# A nanobody against a SEA domain-containing protein

The site considered here asks a binder to do two kinds of chemistry at once. Aromatic and aliphatic side chains offer surface to bury, while nearby polar groups must give up water wherever they are covered. The target is a SEA domain-containing protein from the Patescibacteria group, possibly a single domain of it, and the binder is a nanobody of 118 residues.

Target sequence: MNMTKLLKQGDFFKSSDLSLAVTISLWFPLDLIDKTNPKRAEFIFKREQGLDELVESYWSGKLRIEPKQFTSQMRIIKSRLYEN

Starting nanobody: QVQLVESGGGLVQAGGSLRLSCAASRSIFNFLIIGWYRQAPGKQRELVADIIGESNTRYADSVKGRFTIARDNAKNTAYLQMNSLKPEDTAVYYCNALPPGRRGERLWGQGTQVTVSS

Here is the predicted structure of the unmutated complex.
């Protein structure tokens, strides 16, 4: 999907923070990885109910995640990030 | 696999109260969203109340002040306390949740009938 079209169609959350993106992807699908800047990929999520609260919990240190679930998801997201 | 089972529905007179329960088949500590939707005959399913995270509650305008949602992680259960019931509250009530690892896909219970007679 075209990055410009995604930005025009809805409210999206994006971040270049890998750990945050992996965390969000445990509950919400990763919509797109924007690699137009090859030095700084951006992870894009459709803004849905609960996403903003999840992000707030992440930064405030209140989020609890099962460690193997996180590391497994990290492998998946990294695989997508580096695919050709 | 996580299952959600609703209970506590039934027939009640207007002005009465009911407490719905939604029991999960495993721990709910990491469920981002737990909530209740309802669907009356011929109408679209609508949000009644949900909890996002531990304590961020939201209510439909039509139930504010009358309904209270709670989650009890120790019992793997969410509750909907329904007070001052009206005939327009008659519907099938569905429990709904967002656990991790489902790529945003919600879990739904089978529903429990609430019928409010005048």
């Amino acid at each position: 999907m075209n990055m410009t079209k995604l930005l025009k169609q809805g409210d999206f959350f994006k971040s270049s923070d890998l750990s945050l993106a992996v965390t969000i992807s445990l509950w919400f699908p990763l919509d797109l990885i924007d690699k137009t800047n090859p030095k700084r990929a951006e992870f894009i999520f459709k803004r849905e109910q609960g996403l903003d609260e999840l992000v707030e919990s992440y930064w405030s240190g209140k989020l609890r995640i099962e460690p193997k679930q996180f590391t497994s998801q990290m492998r998946i997201i990294k695989s997508r990030l580096y695919e050709n | 696999q996580v299952q959600l089972v609703e209970s506590g529905g039934g027939l009640v007179q207007a002005g009465g109260s009911l407490r719905l329960s939604c029991a999960a088949s495993r721990s709910i500590f990491n469920f981002l969203i737990i909530g209740w939707y309802r669907q009356a005959p011929g109408k679209q399913r609508e949000l009644v109340a949900d909890i996002i995270g531990e304590s961020n509650t939201r209510y439909a305008d039509s139930v504010k002040g009358r309904f209270t949602i709670a989650r009890d992680n120790a019992k793997n259960t969410a509750y909907l306390q329904m007070n001052s019931l009206k005939p327009e509250d008659t519907a099938v009530y569905y429990c709904n949740a967002l656990p991790p690892g489902r790529r945003g896909e919600r879990l739904w219970g089978q529903g429990t009938q609430v019928t409010v007679s005048s």

Residues are numbered sequentially along each chain, without an antibody numbering scheme. All structures and outcomes reflect a computed picture of the interface, and none comes from experiment. Each trial is compared with the parent sequence, the best design up to that point.

## CDR3 beside target L26 and W27

Trial 1 combines I to M at position 33, G to Y at position 101 and G to D at position 104, and is expected to reduce affinity. In the parent, binder I33 grazes target Q49, while the two glycines form main-chain hydrogen bonds with the backbone of target L26 and W27. The variant has no reliably modelled binding mode. Added side chains may hinder this close approach, although no single mutation can be blamed.

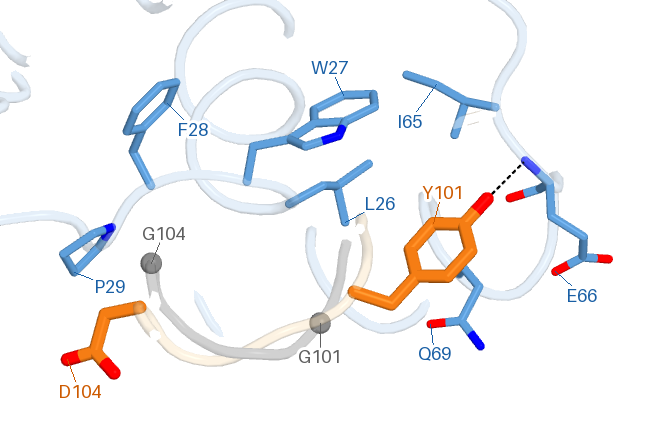
G to Y at position 101 and G to D at position 104 near target L26 and W27, with old side chains gray, new ones orange and target residues blue. Throughout, dashed lines are the polar contacts of just the one model drawn; the text counts only contacts that most of the models share.

In trial 2, R to I at position 103 is also expected to lower affinity. The arginine only brushes target W27 and P29, yet the variant cannot be placed with confidence. Such light contacts do not explain the loss.

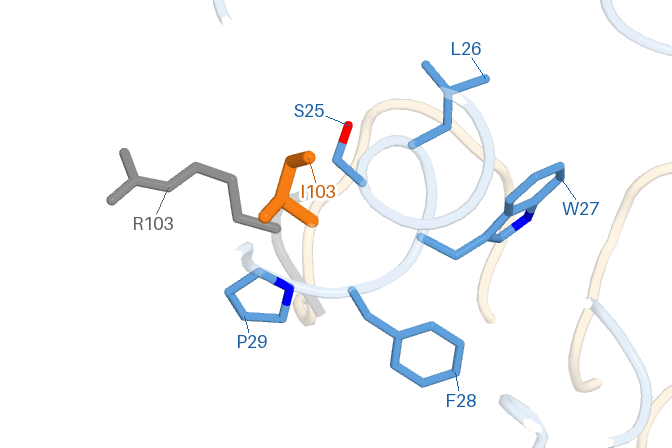
R to I at position 103, with target W27 and P29.

G to P at position 101, in trial 3, is expected to reduce affinity sharply. The glycine pairs with the backbone of target L26, and the proline variant has no dependable pose. Proline lacks an amide hydrogen and restricts the main chain, so the loop probably cannot keep its fit.

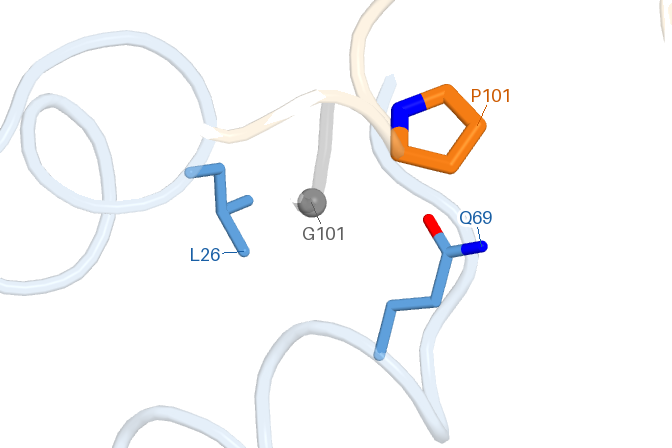
G to P at position 101, beside target L26 and Q69.

## CDR2 and the neighbouring loops

Trial 4 changes G to L at position 53 and is expected to enhance affinity greatly. Glycine makes no lasting contact from this CDR2 position, whereas leucine rests against target E53. Glutamate carries methylene groups beneath its charge, and covering them plausibly supplies the gain. Binder L53 enters the parent sequence.

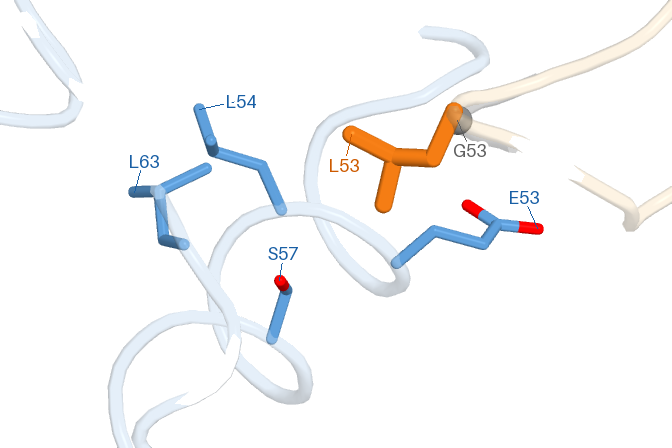
G to L at position 53, with target E53, L54 and S57.

For trial 5, L to P at position 53, P to S at position 100 and G to S at position 104 together give a large expected reduction in affinity. The parent uses these positions to lie against target E53, cover target L26, W27 and Q69, and bond to the W27 backbone. The variant's placement is uncertain, and the three effects cannot be separated.

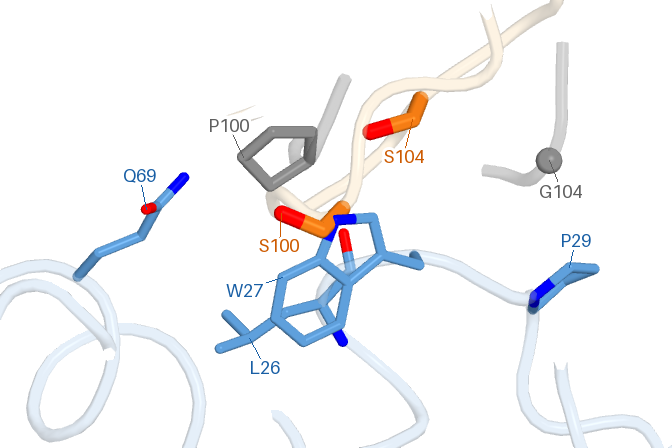
P to S at position 100 and G to S at position 104 near target L26 and W27, with the variant superimposed on the earlier design's pose.

Trial 6 introduces F to D at position 29, L to Y at position 32 and P to M at position 100, and affinity is expected to fall steeply. Binder F29 only skims target R64, but L32 sits against target W27, F28, G50 and L54, and P100 also covers W27. No trustworthy complex emerges. Tyrosine may fit the leucine's space poorly, though it is not tested alone.

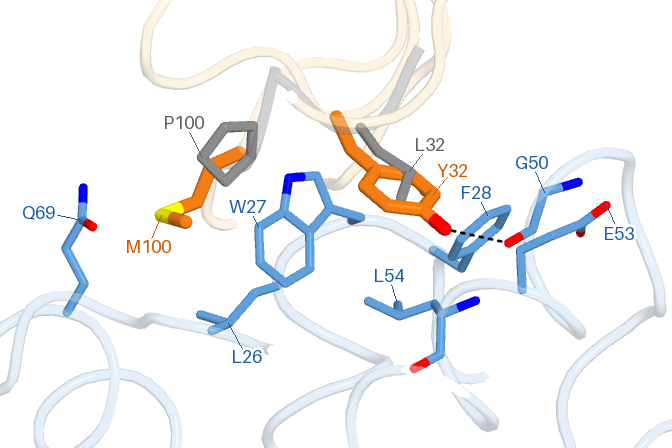
L to Y at position 32 and P to M at position 100, around target W27, F28 and L54.

In trial 7, I to H at position 52, R to Y at position 58 and P to R at position 100 are expected to reduce affinity severely. In the parent, binder I52 lies across target Q49, G50 and E53, and R58 both touches and hydrogen-bonds to Q49. The variant has no clear binding mode, perhaps because this region and the P100 contact are disturbed together.

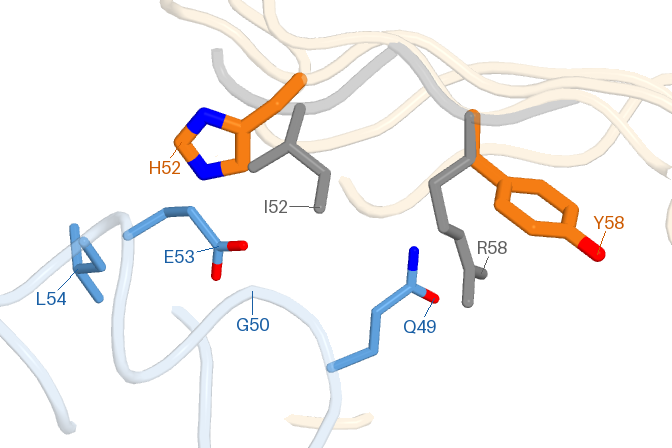
I to H at position 52 and R to Y at position 58 near target Q49 and E53, with the variant overlaid on the earlier design's pose.

Trial 8 makes N to D at position 30, L to G at position 53 and N to T at position 56, with much lower affinity expected. Binder D30 keeps the backbone hydrogen bond to target W27, and position 56 trades a light touch on target E53 for one on S57. Position 53 loses its packing, binder L32 leaves target G50, and binder I33 and I52 no longer press on target Q49, although binder R103 settles against target P29. Undoing trial 4 is a likely contributor.

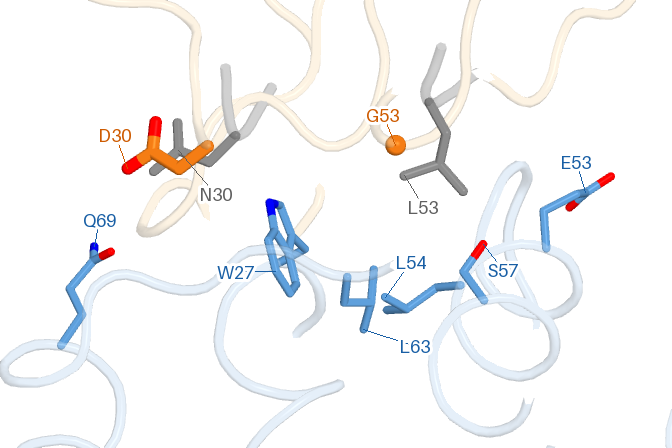
N to D at position 30 and L to G at position 53, with target W27 and E53.

D to T at position 50, I to K at position 52 and R to Y at position 58 make up trial 9, which is expected to reduce affinity markedly. All three parent residues contact target Q49, with D50 and R58 forming hydrogen bonds. The variant cannot be positioned reliably, possibly because the glutamine's partners are replaced together.

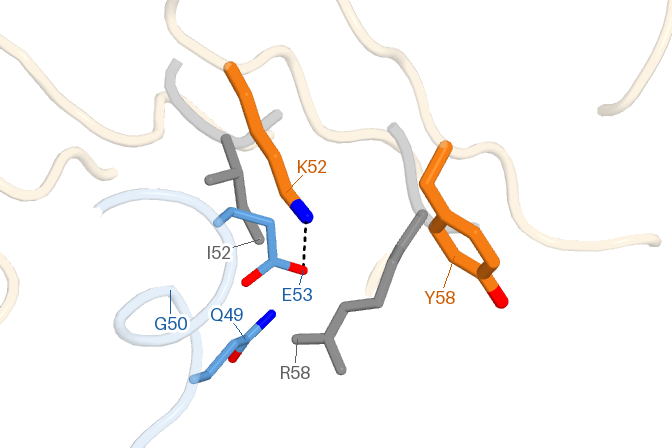
I to K at position 52 and R to Y at position 58, beside target Q49, G50 and E53.

## The aromatic patch and its rim

Trial 10, L to D at position 98, is expected to reduce affinity. This CDR3 leucine lies against target W27 and F28. Aspartate gives up that packing, while backbone hydrogen bonds appear from position 98 to W27 and from binder P100 to target Q69. These apparently do not repay the cost of putting a charge beside aromatic rings.

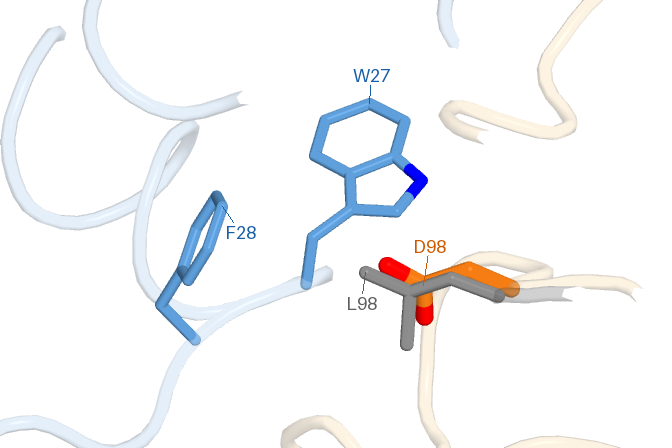
L to D at position 98, next to target W27 and F28.

With P to H at position 100, trial 11 is expected to cut affinity substantially. Histidine reaches the same target residues as proline, L26, W27 and Q69, but binder I52 loses its packing on target Q49. The local contacts do not account for so large a change, and proline may matter because it holds the loop's shape.

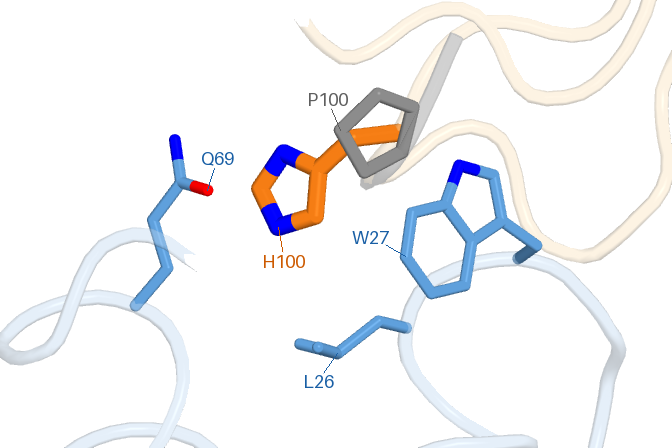
P to H at position 100, with target L26, W27 and Q69.

Trial 12 changes L to N at position 32, for a large expected drop in affinity. Leucine meets target W27, F28, G50 and L54, whereas the asparagine variant has no credible pose. The two side chains are similar in size, which suggests that this surface needs a nonpolar partner.

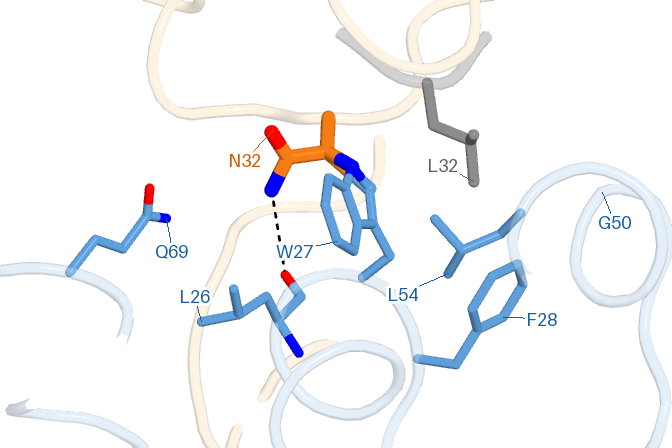
L to N at position 32, among target W27, F28, G50 and L54.

N to T at position 30, in trial 13, is expected to reduce affinity considerably. The backbone hydrogen bond to target W27 disappears, and threonine instead touches target L63 and bonds to the R64 backbone. Binder I28 and N73 also form backbone hydrogen bonds with R64, and binder N56 packs against target E53. The branched side chain may shift CDR1, and the new contacts evidently fail to compensate.

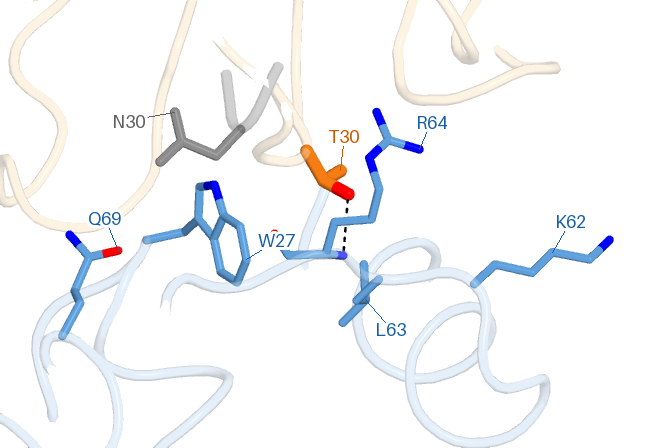
N to T at position 30, with target W27, L63 and R64.

In trial 14, R to Q at position 106 is expected to lower affinity. This CDR3 arginine hydrogen-bonds to target Q49, while glutamine makes no persistent contact, probably because it is too short.

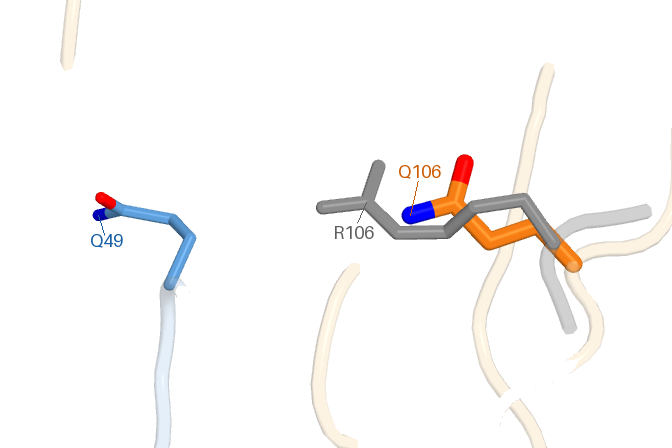
R to Q at position 106, near target Q49.

## CDR3 and CDR1 around target W27

Trial 15, L to F at position 98, is expected to enhance affinity. Phenylalanine keeps the contacts with target W27 and F28, and binder N56 gains packing against target E53. A broad ring plausibly covers the aromatic pair better than leucine does, consistent with the nonpolar preference suggested by aspartate. The parent now carries L53 and F98.

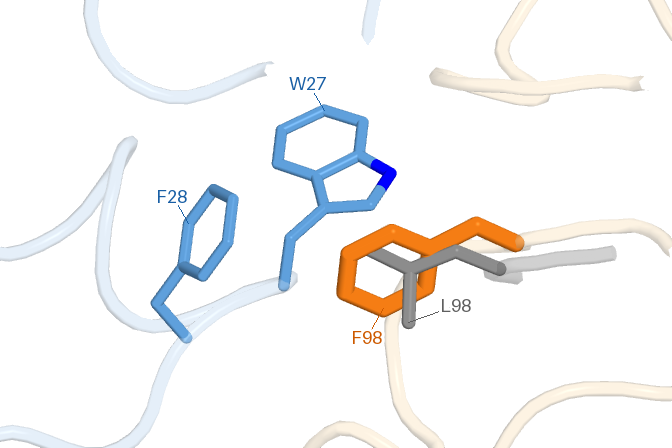
L to F at position 98, next to target W27 and F28.

Trial 16 combines I to V at position 33, P to D at position 99 and R to Y at position 103, and is expected to reduce affinity strongly. Binder I33 rests on target Q49, while P99 and R103 only graze target W27. The variant's pose is unresolved. A change in CDR3 conformation is possible, but the cause is not isolated.

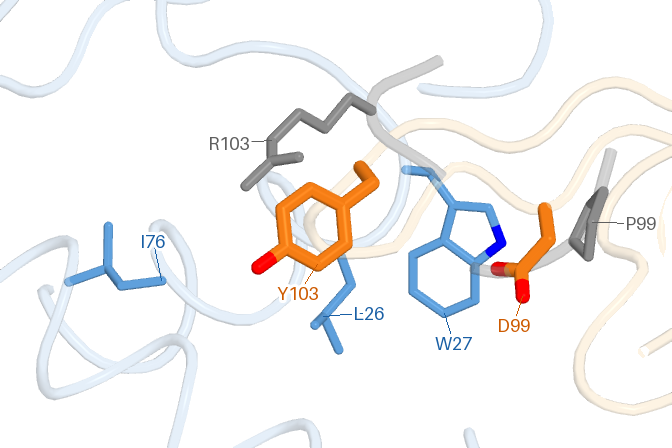
P to D at position 99 and R to Y at position 103 near target L26 and W27, with the variant placed on the earlier design's pose.

In trial 17, F to I at position 29, N to D at position 30 and R to M at position 102 are together expected to enhance affinity. Each position keeps its role: 29 against target R64, 30 bonded through the backbone to target W27, and 102 lightly touching target L26. Binder F98 gains a backbone hydrogen bond to W27. No one mutation can be credited, though D30 is evidently compatible with this interface despite its presence in trial 8. All three are carried forward.

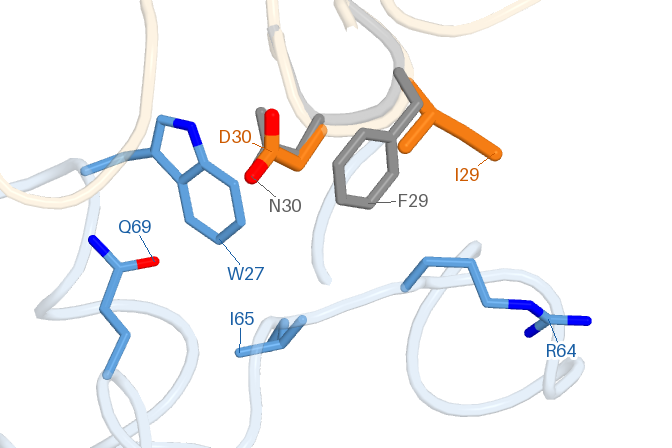
F to I at position 29 and N to D at position 30, with target W27 and R64.

P to A at position 100, in trial 18, is expected to reduce affinity. Alanine still touches target W27 but no longer reaches L26 or Q69. Taken with the histidine result, this suggests that proline contributes both a fitting surface and a constrained backbone.

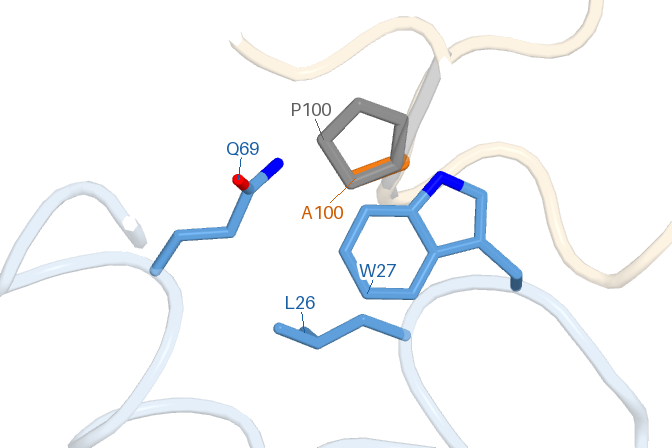
P to A at position 100, with target L26, W27 and Q69.

## The resulting interface

The best design comes from trial 17 and differs from the start by I29, D30, L53, F98 and M102. Its interface is modelled with confidence, and its predicted affinity is far higher than that of the starting nanobody.

Final nanobody: QVQLVESGGGLVQAGGSLRLSCAASRSIIDFLIIGWYRQAPGKQRELVADIILESNTRYADSVKGRFTIARDNAKNTAYLQMNSLKPEDTAVYYCNAFPPGMRGERLWGQGTQVTVSS

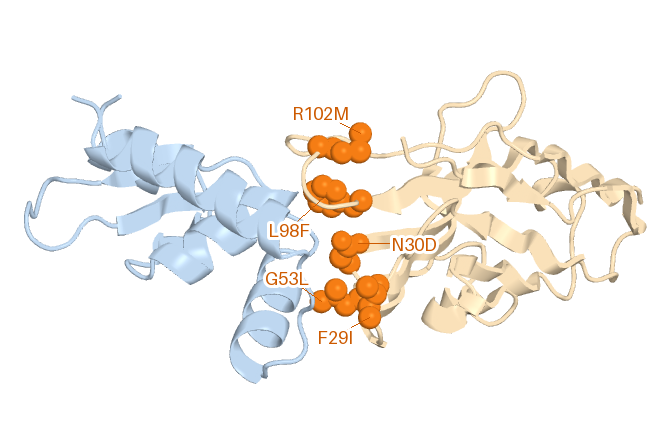
The whole final complex, with the target pale blue, the binder pale orange and side chains that differ from the start shown as orange spheres.

## What the predictions favor

The predictions favor nonpolar cover for target W27 and F28, provided by leucine at binder position 32 and phenylalanine at 98. Beside these, they favor proline at 100 and glycine at 101. Glycine at 104 also bonds to the target backbone, although it is changed only in combination. At 30, asparagine or aspartate preserves the backbone bond to target W27.

Around target Q49 and E53, the favored binder has leucine at 53 for packing and arginine at 106 for hydrogen bonding. It also retains I33, D50, I52, N56 and R58, whose individual contributions remain untested.

The changes to avoid are asparagine at 32, aspartate at 98, threonine at 30, proline at 101, isoleucine at 103, glutamine at 106 and replacement of P100. Extra hydrogen bonds are not predicted to help when they come at the expense of the fit around target W27.